# Substitutions in a minibinder against a Paenibacillus peptidoglycan recognition protein

The target is a peptidoglycan recognition protein family protein from Paenibacillus.

Target sequence: MQRYINKRHKVRPGTRLTSGNPVFLVAHDTGNPGASADNHYTYFNGLVDRSASAQTFIDDKKILEIIPTGTGPDPAEKAWHVLYNVTTDNDRFSDDANDIALGVELCFGDKINTLEAYKRFVWYLAYCCNKWGINPRTHIPSHKQLDPARKRDVDQALATIGRR

Starting binder sequence: QTRERRRRRRRRSNEWYELLSIFVEIFQNEMKNLEDDDEEEEEELEEKEEKKWEKHVKPFKRYLELEQ

Folding the sequences together gives this model.
């Protein structure tokens, strides 16, 4: 099963996920129609002037981890994918998503077949839930659910399913 | 364009998100049943990779083609 999870870690000193293993998963979309998982690797690998990232990017061709998650030999590391101190993650999970969850990003739109990306997205989330005993009915909030004043993911990506 | 009515054929984004947790749970349960097979499948890593992927996404096909 791990052979479907590609790893191409960006350059970073890395900070360990505070929980060790993920406690929950956050569903994101990239907000960048047409941009592939590899495009996001290149962007985040070159990003030096702000703290923004996510562990995993999934398009219609591959599942790509750019920050370790613990699915391979490297222990999970933090990413910065939800604004610190939005109250919803603390209310539901007793900590900040950046510290105890993985950010998983659905690529979509333009030449990307979003339905095929969605199938990989589902598969990867299920893999993580099985690995760490995560309840998918309660422990996969969307970014919109965690930060509804500012964010709409995964709505933009999911709205493109069925378009050619 | 016979359009079998768009409300049934074209799901809204919130419906796809609600289906997400259902599909993830189905796949999670399938993965629990295949833990030993995972090591066996790693030895079959050859040009059959695409056929193995289709095996893993088979529950998707059933639910998306429901038949409703």
């Amino acid at each position: 099963m791990q052979r479907y999870i590609n790893k191409r870690h960006k350059v970073r000193p890395g900070t360990r996920l505070t929980s060790g293993n993920p406690v929950f998963l956050v569903a994101h979309d990239t907000g960048n129609p047409g941009a592939s998982a590899d495009n996001h690797y290149t962007y985040f690998n070159g990003l030096v002037d702000r703290s923004a990232s996510a562990q995993t990017f999934i398009d219609d061709k591959k599942i790509l981890e750019i920050i370790p998650t613990g699915t391979g030999p490297d222990p999970a590391e933090k990413a910065w994918h939800v604004l610190y101190n939005v109250t919803t993650d603390n209310d539901r999970f007793s900590d900040d998503a950046n510290d105890i969850a993985l950010g998983v990003e659905l690529c979509f739109g333009d030449k990307i077949n979003t339905l095929e990306a969605y199938k990989r997205f589902v598969w990867y989330l299920a893999y993580c839930c099985n690995k760490w005993g995560i309840n998918p009915r309660t422990h996969i909030p969307s970014h919109k659910q965690l930060d509804p004043a500012r964010k709409r993911d995964v709505d933009q990506a999911l709205a493109t399913i069925g378009r050619r | 364009q016979t359009r079998e009515r768009r409300r049934r054929r074209r799901r809204r984004s919130n419906e796809w998100y609600e289906l997400l947790s259902i599909f993830v749970e189905i796949f999670q349960n399938e993965m629990k049943n295949l833990e030993d097979d995972d090591e066996e499948e790693e030895e079959e890593l050859e040009e059959k990779e695409e056929k193995k992927w289709e095996k893993h996404v088979k529950p998707f096909k059933r639910y998306l083609e429901l038949e409703q």

All structures and effects described here come from computer prediction, and none has been confirmed by experiment.

## p.Glu42Met

The starting design is the first template, meaning the best design so far, on which each mutant is built and against which it is judged. Its Glu42, in helix 2, only grazes the target's Met1 and Arg3.

Methionine is predicted to be beneficial, and this mutant becomes the template. Met42 packs against the target's Arg3 and Tyr4, while binder Trp53 moves from Tyr4 and Arg120 onto Tyr118 and Val122. The gain may come from the flexible nonpolar side chain or from this repacking.

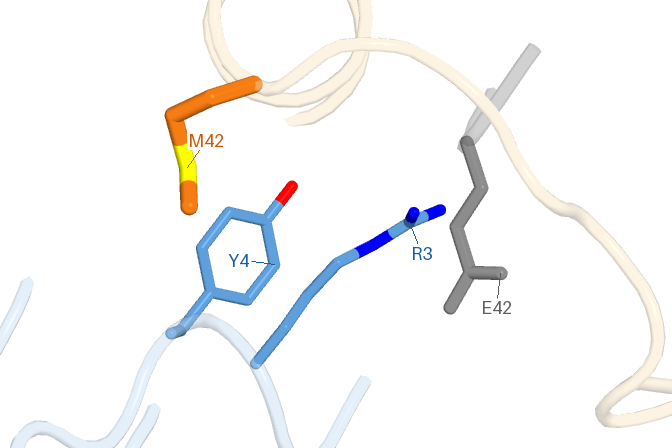
p.Glu42Met near target Arg3 and Tyr4, with the old side chain in gray, the new one in orange and target residues in blue. Throughout, dashed lines are the polar contacts of just the one model drawn; the text counts only contacts that most of the models share.

## p.Tyr17Phe + p.Val24Ile + p.Gln28Ala

All three positions lie in binder helix 1. Tyr17 hydrogen-bonds to the target's Ser142 and Gln145, Val24 sits among Val122, Leu125, Ala126, Pro136 and Ile140, and Gln28 bonds to the backbone of Cys129 and Ile134.

The mutant scores below the template. Phe17 and Ile24 keep the old packing, but Ala28 reaches only target Ala126. Losing hydrogen bonds at two positions without making new ones may explain the result.

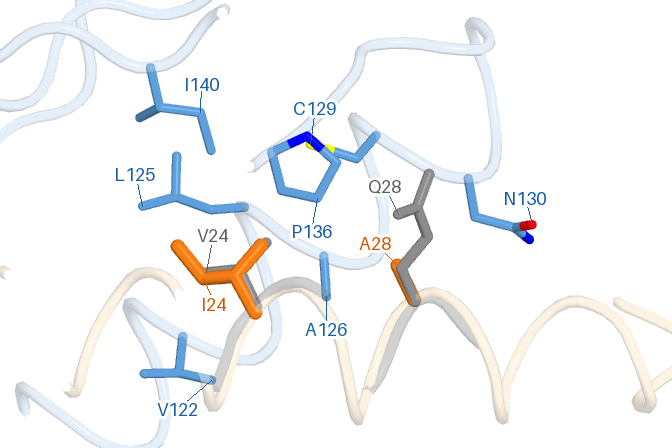
p.Val24Ile and p.Gln28Ala among target Val122, Leu125, Ala126, Cys129 and Pro136.

## p.Ser13Leu + p.Leu20Met + p.Gln28Ala

Binder Ser13 rests on the target's Leu158 and Ala159, and Leu20 on Tyr118, Phe121 and Leu125. Gln28 makes the backbone bonds just described.

This combination is expected to enhance affinity and is carried forward. Leu13 packs on target Asp155 and Leu158. Met20 trades Leu125 for Val122 and adds a backbone hydrogen bond with Tyr118, while binder Tyr17 turns toward target Val154 and Asp155. Ala28 again touches only Ala126, so the glutamine's bonds appear dispensable here, perhaps offset by better nonpolar packing.

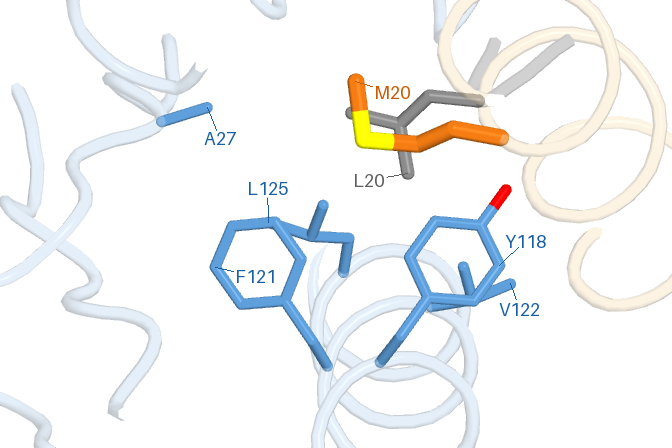
p.Leu20Met beside target Tyr118, Phe121, Val122 and Leu125.

## p.Tyr17Leu + p.Glu46Arg

Binder Tyr17 now hydrogen-bonds to the target's Val154 and Asp155 and packs on Leu158. Glu46, in helix 2, lies against target Arg3.

The pair is predicted to be deleterious. Leu17 retains only Leu158, and Arg46 just brushes target Tyr4. Leucine may fill the space less well than a ring, and a positive charge probably suits the neighborhood of Arg3 poorly.

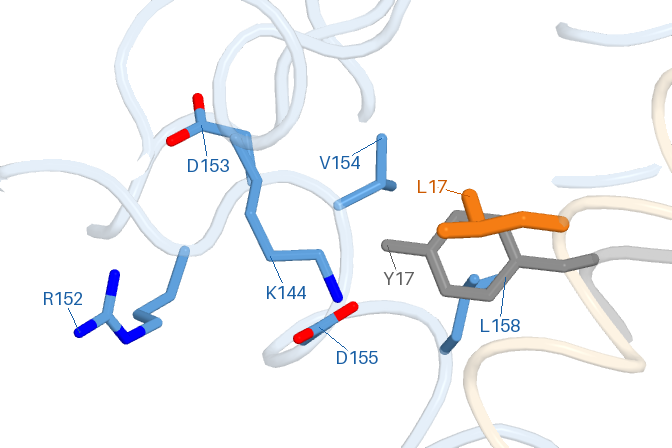
p.Tyr17Leu near target Val154, Asp155 and Leu158.

## p.Lys61Leu + p.Leu64Met

Late in binder helix 2, Lys61 has no stable partner on the target, while Leu64 packs on Ile161 and Gly162.

By the model, this mutant is more likely to bind, and it becomes the template. Leu61 skims target Leu115 and Gly162, Met64 makes no lasting contact, and binder Leu13 picks up target Ala159. These small changes do not explain the gain.

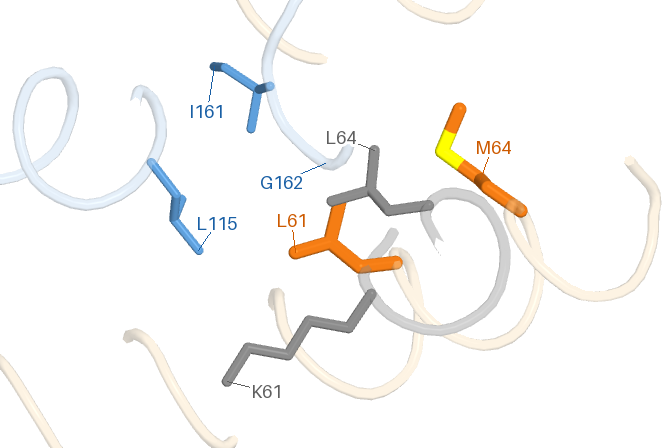
p.Lys61Leu and p.Leu64Met near target Leu115, Ile161 and Gly162.

## p.Leu45Lys + p.Glu49Leu + p.Trp53Met

In binder helix 2, Leu45 makes no regular target contact and Glu49 grazes the target's Trp123. Trp53 covers Tyr118, Lys119 and Val122.

The set is predicted to be harmful. Lys45 and Leu49 find no partners. Met53 touches the same residues as tryptophan, but its thinner side chain probably covers them less fully. Binder Trp16 also loses its packing on target Leu115 and its bond with Tyr118.

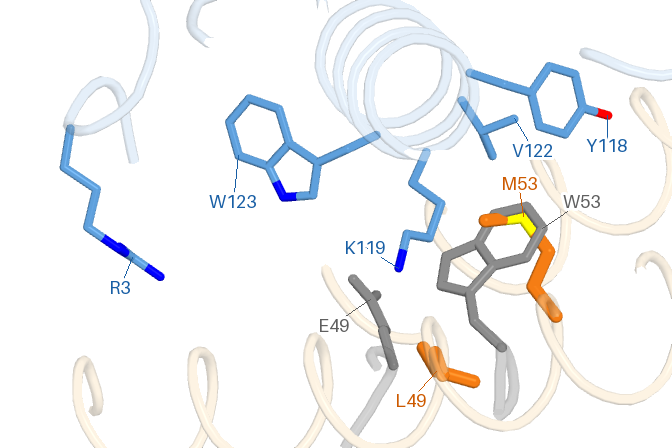
p.Trp53Met and p.Glu49Leu near target Tyr118, Lys119, Val122 and Trp123.

## p.Phe27Tyr + p.Glu49Trp + p.Trp53Glu

Binder Phe27 and Trp53 both rest on the target's Val122, with Trp53 also covering Tyr118 and Lys119. Glu49 lies at the edge of target Trp123.

The mutant scores far below the template. Tyr27 keeps Val122 and Trp49 packs on Trp123, but Glu53 holds only Lys119. A likely cause is the exchange of a broad ring for a charge beside the nonpolar surface of Tyr118 and Val122.

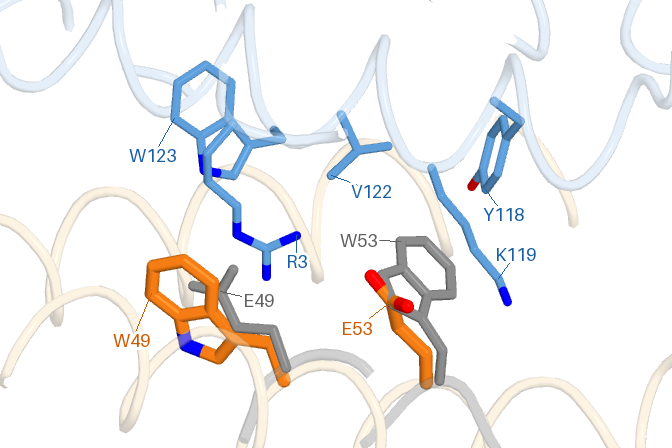
p.Trp53Glu and p.Glu49Trp near target Tyr118, Lys119, Val122 and Trp123.

## p.Trp16Tyr + p.Met42Glu + p.Trp53Met

Binder Trp16 lies among the target's Leu115, Tyr118, Leu158 and Ile161 and shares a backbone hydrogen bond with Tyr118. Trp53 also touches Tyr118, whereas Met42 by now has no stable contact.

These substitutions are expected to reduce affinity sharply, and the model cannot place the binder reliably. Shrinking both tryptophans may remove too much packing around target Tyr118, although undoing the earlier change at binder position 42 could also contribute.

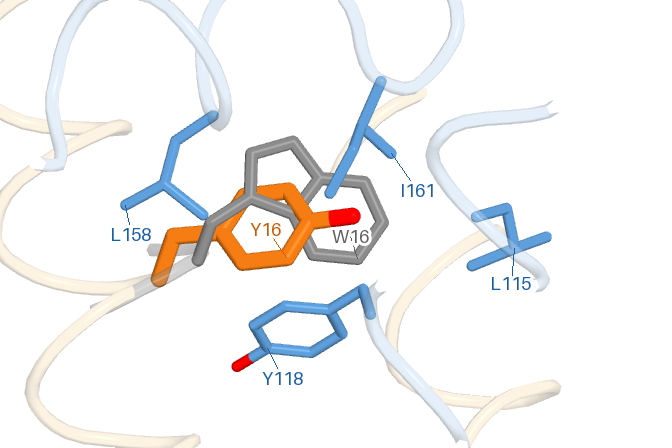
p.Trp16Tyr with target Leu115, Tyr118, Leu158 and Ile161.

## p.Arg9Tyr + p.Glu50Trp

Binder Arg9 has no steady partner, while Glu50 forms a salt bridge with the target's Lys119.

The model makes this mutant less likely to bind. Tyr9 only brushes target Ala159, and Trp50 packs on Lys119 without being able to pair with its charge. The lost salt bridge may matter, as may binder Trp16 slipping off target Leu115.

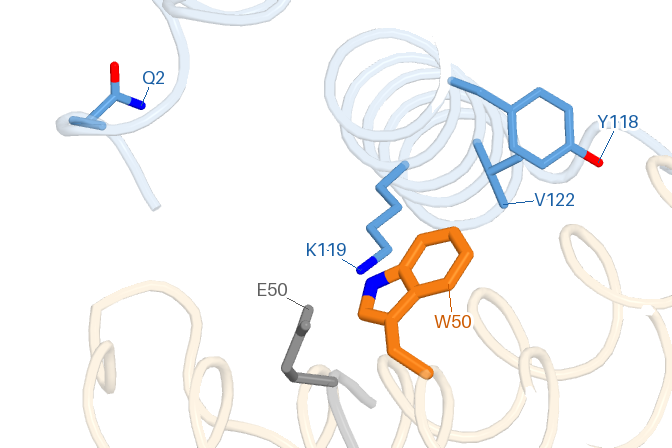
p.Glu50Trp near target Gln2, Tyr118, Lys119 and Val122.

## p.Phe23Glu + p.Lys32Phe

Both helix 1 residues touch the target only lightly, Phe23 at Val122 and Lys32 at Asn130.

The pair is predicted to be strongly deleterious, and no dependable complex emerges. Such slight contacts do not account for so large an effect. One possibility is that a charge at position 23 disturbs the binder's own nonpolar packing.

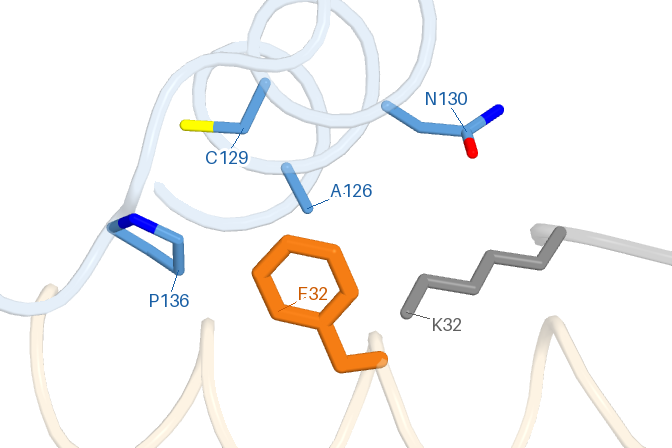
p.Lys32Phe laid onto the template's pose, near target Ala126, Cys129, Asn130 and Pro136.

## p.Val24Ile + p.Phe27Gly

Binder Val24 sits against the target's Val122, Leu125, Ala126 and Pro136. One helical turn along, Phe27 packs on Val122.

The mutant scores below the template. Ile24 keeps valine's contacts and adds target Ile140, but Gly27 barely reaches Ala126. Glycine is the likelier culprit, since it removes the ring from Val122 and tends to destabilize helices.

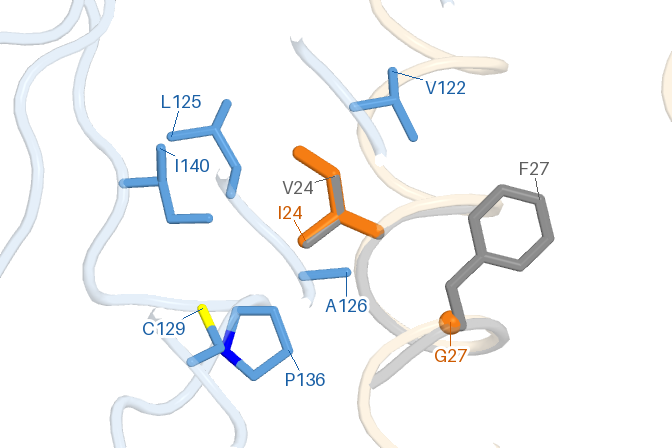
p.Val24Ile and p.Phe27Gly near target Val122, Leu125, Ala126, Pro136 and Ile140.

## p.Leu13Arg + p.Phe27Tyr + p.Glu46Trp

Binder Leu13 packs on the target's Asp155, Leu158 and Ala159, and Phe27 on Val122. Glu46 hydrogen-bonds to the backbone of target Gln2.

Together the substitutions are predicted to be very harmful. Tyr27 spreads onto target Trp123 and Ala126, and Trp46 lies against Arg3, Lys119, Arg120 and Trp123, but Arg13 keeps only Ala159. New contacts do not guarantee a better design: uncovering Leu158 and removing an acid from a basic region may outweigh them.

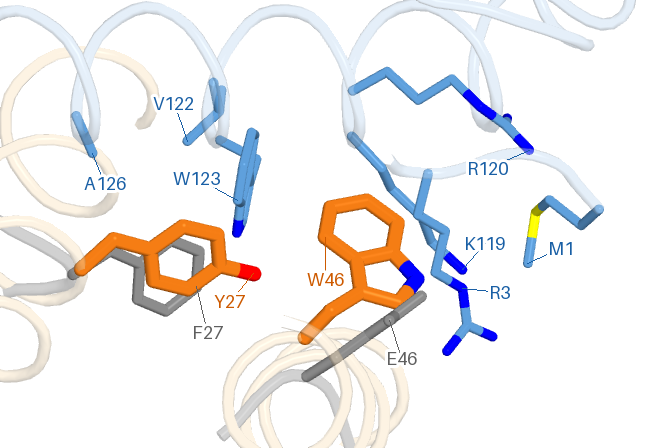
p.Glu46Trp and p.Phe27Tyr near target Arg3, Lys119, Arg120, Val122 and Trp123.

## p.Val24Ile + p.Glu50Asp

Binder Val24 occupies the nonpolar patch around the target's Leu125, and Glu50 pairs with Lys119.

This mutant is expected to enhance affinity and becomes the template. Ile24 reaches target Ile140 in place of Pro136. Asp50 switches its salt bridge to Arg3 and bonds to the backbone of Met1, while binder Glu46 gains a backbone bond with Arg3. Ile24 also appeared in two lower-scoring mutants, so the better hold on the start of the target chain is a plausible, though unisolated, cause.

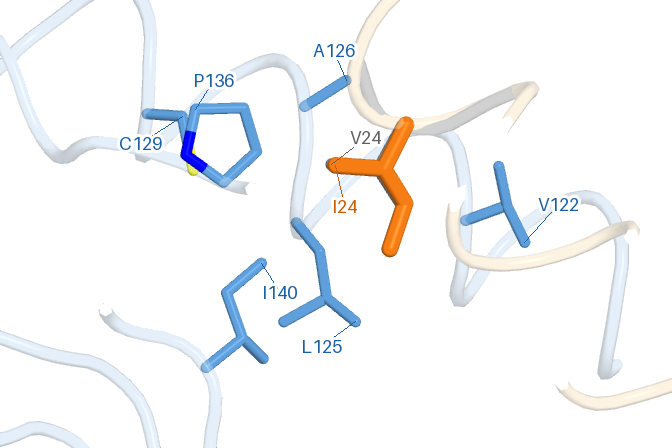
p.Val24Ile among target Val122, Leu125, Ala126, Pro136 and Ile140.

## p.Glu25Pro + p.Met64Gln

Binder Glu25 packs on the target's Pro136 and Arg137 and forms a salt bridge with the arginine. Met64 grazes target Ile161.

The pair is predicted to be deleterious. Pro25 keeps the packing but loses the salt bridge, and Gln64 stays marginal. Proline also lacks the backbone NH that a helix needs, so it may strain helix 1.

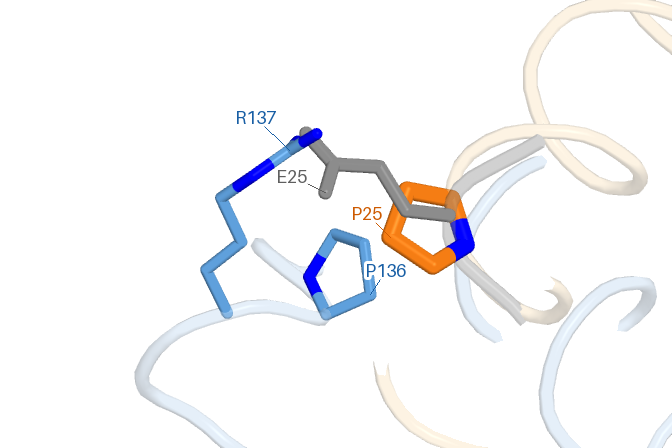
p.Glu25Pro beside target Pro136 and Arg137.

## p.Phe23His

Binder Phe23, which only skims the target's Val122, is changed alone.

The mutant scores far below the template. His23 makes the same faint contact, but binder Trp16 loses target Leu115 and its bond with Tyr118. The effect therefore seems indirect: phenylalanine may support neighboring interface residues in a way that a smaller, polar ring cannot.

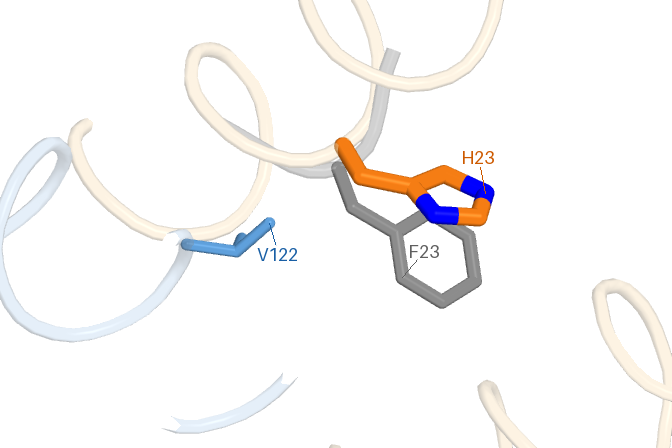
p.Phe23His beside target Val122.

## p.Tyr17Phe + p.Val57Leu + p.Glu65Asp

Binder Tyr17 hydrogen-bonds to the target's Val154 and Asp155 and packs on Leu158. In helix 2, Val57 touches target Leu115, and Glu65 has no regular partner.

The set is predicted to be helpful and is carried forward. Phe17 packs on target Ser142 and Leu158, Leu57 stays on Leu115, and Asp65 remains free. The tyrosine's hydrogen bonds seem unnecessary in this setting, and the larger leucine may fit Leu115 better. Phe17 earlier belonged to a lower-scoring mutant, so its own contribution is uncertain.

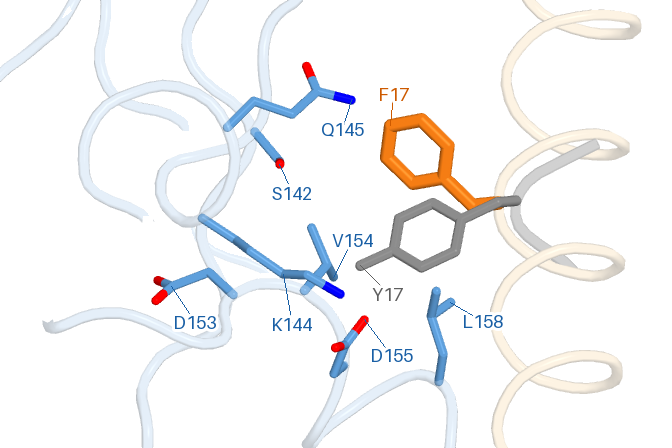
p.Tyr17Phe near target Ser142, Val154, Asp155 and Leu158.

## p.Phe23His + p.Phe27Gly

These two binder rings sit one turn apart, Phe23 grazing the target's Val122 and Phe27 packing on it.

By the model, the mutant is much less likely to bind, and its position on the target is unresolved. This agrees with the earlier results for each substitution and suggests that this face of helix 1 needs nonpolar bulk.

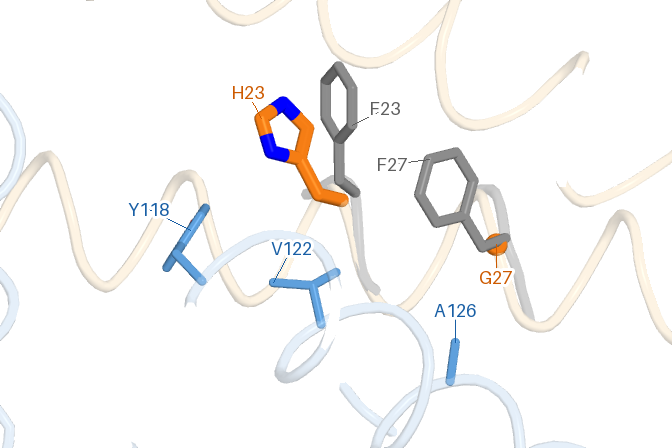
p.Phe27Gly and p.Phe23His near target Tyr118, Val122 and Ala126.

## p.Ile24Tyr + p.Asp50Asn + p.Leu61Phe

Binder Ile24 fits among the target's Val122, Leu125, Ala126 and Ile140. Asp50 engages target Met1 and Arg3, and Leu61 has no lasting contact.

A large reduction in affinity is expected, and the model finds no trustworthy arrangement. Tyrosine may be too big for a site that accepts valine and isoleucine, and asparagine cannot keep the salt bridge with Arg3.

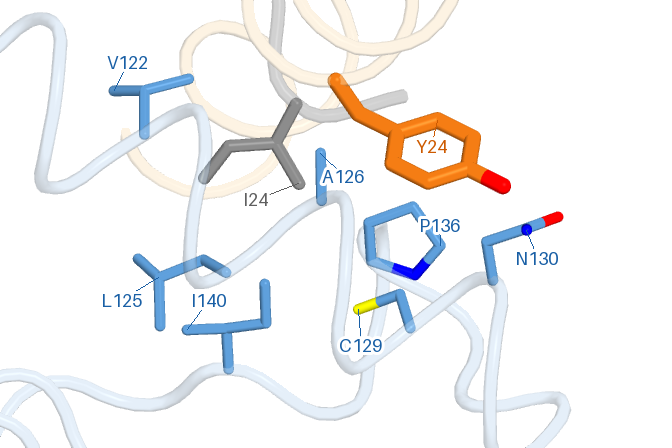
p.Ile24Tyr with target Val122, Leu125, Ala126, Pro136 and Ile140.

## p.Phe23His

This substitution is now made alone in the template that carries Phe17, where Phe23 still just touches the target's Val122.

It is again predicted to be strongly deleterious. His23 packs on Val122, but the binder shifts, with Trp16 leaving target Leu115 and Phe17 leaving Leu158. The repeated loss supports a role for Phe23 in keeping helix 1 seated.

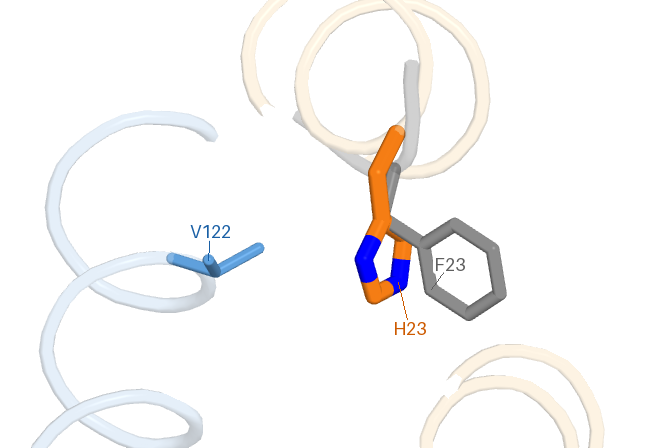
p.Phe23His next to target Val122.

## The resulting design

The best design is the template made by p.Tyr17Phe + p.Val57Leu + p.Glu65Asp. It also carries Leu13, Met20, Ile24, Ala28, Met42, Asp50, Leu61 and Met64. It scores far above the starting design, and its interface is predicted with confidence.

Final binder sequence: QTRERRRRRRRRLNEWFELMSIFIEIFANEMKNLEDDDEEEMEELEEKEDKKWEKHLKPFLRYMDLEQ

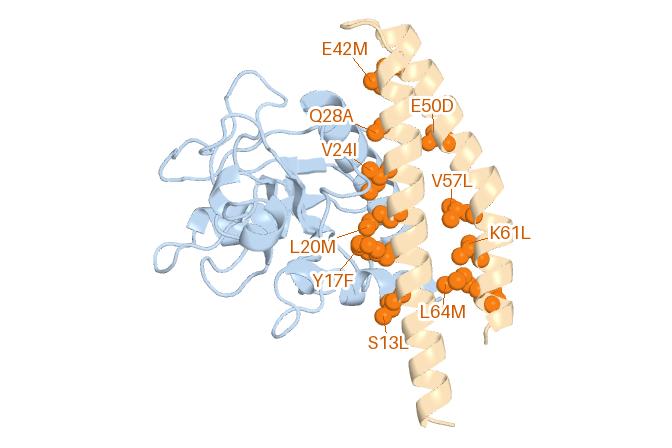
The whole final complex, with the target in pale blue, the binder in pale orange and side chains that differ from the start as orange spheres.

## What the predictions favor for this target

The predictions favor a nonpolar face on binder helix 1. Leu13, Trp16 and Phe17 gather around the target's Leu158, with Trp16 also reaching Leu115, Tyr118 and Ile161. Met20 lies on Tyr118, Phe121 and Val122, a medium-sized branched residue at 24 fits beside Leu125, and Phe27 covers Val122. Alanine suffices at 28, and Met31 packs near Trp123 and Tyr127. From helix 2, Trp53 and Leu57 extend this surface over target Tyr118, Val122 and Leu115.

At the edges, the favored residues are acidic: binder Glu25 by target Arg137, and Glu46, Glu49 and Asp50 by target Arg3.

The clearest thing to avoid is replacing binder Phe23 with a polar residue, even though it hardly touches the target. Other warnings come from combined substitutions and are less certain. The predictions disfavor shrinking the tryptophans, placing a charge at 13 or 53, putting tyrosine at 24 or 27, introducing glycine or proline into helix 1, and removing the acids that face the target's basic residues.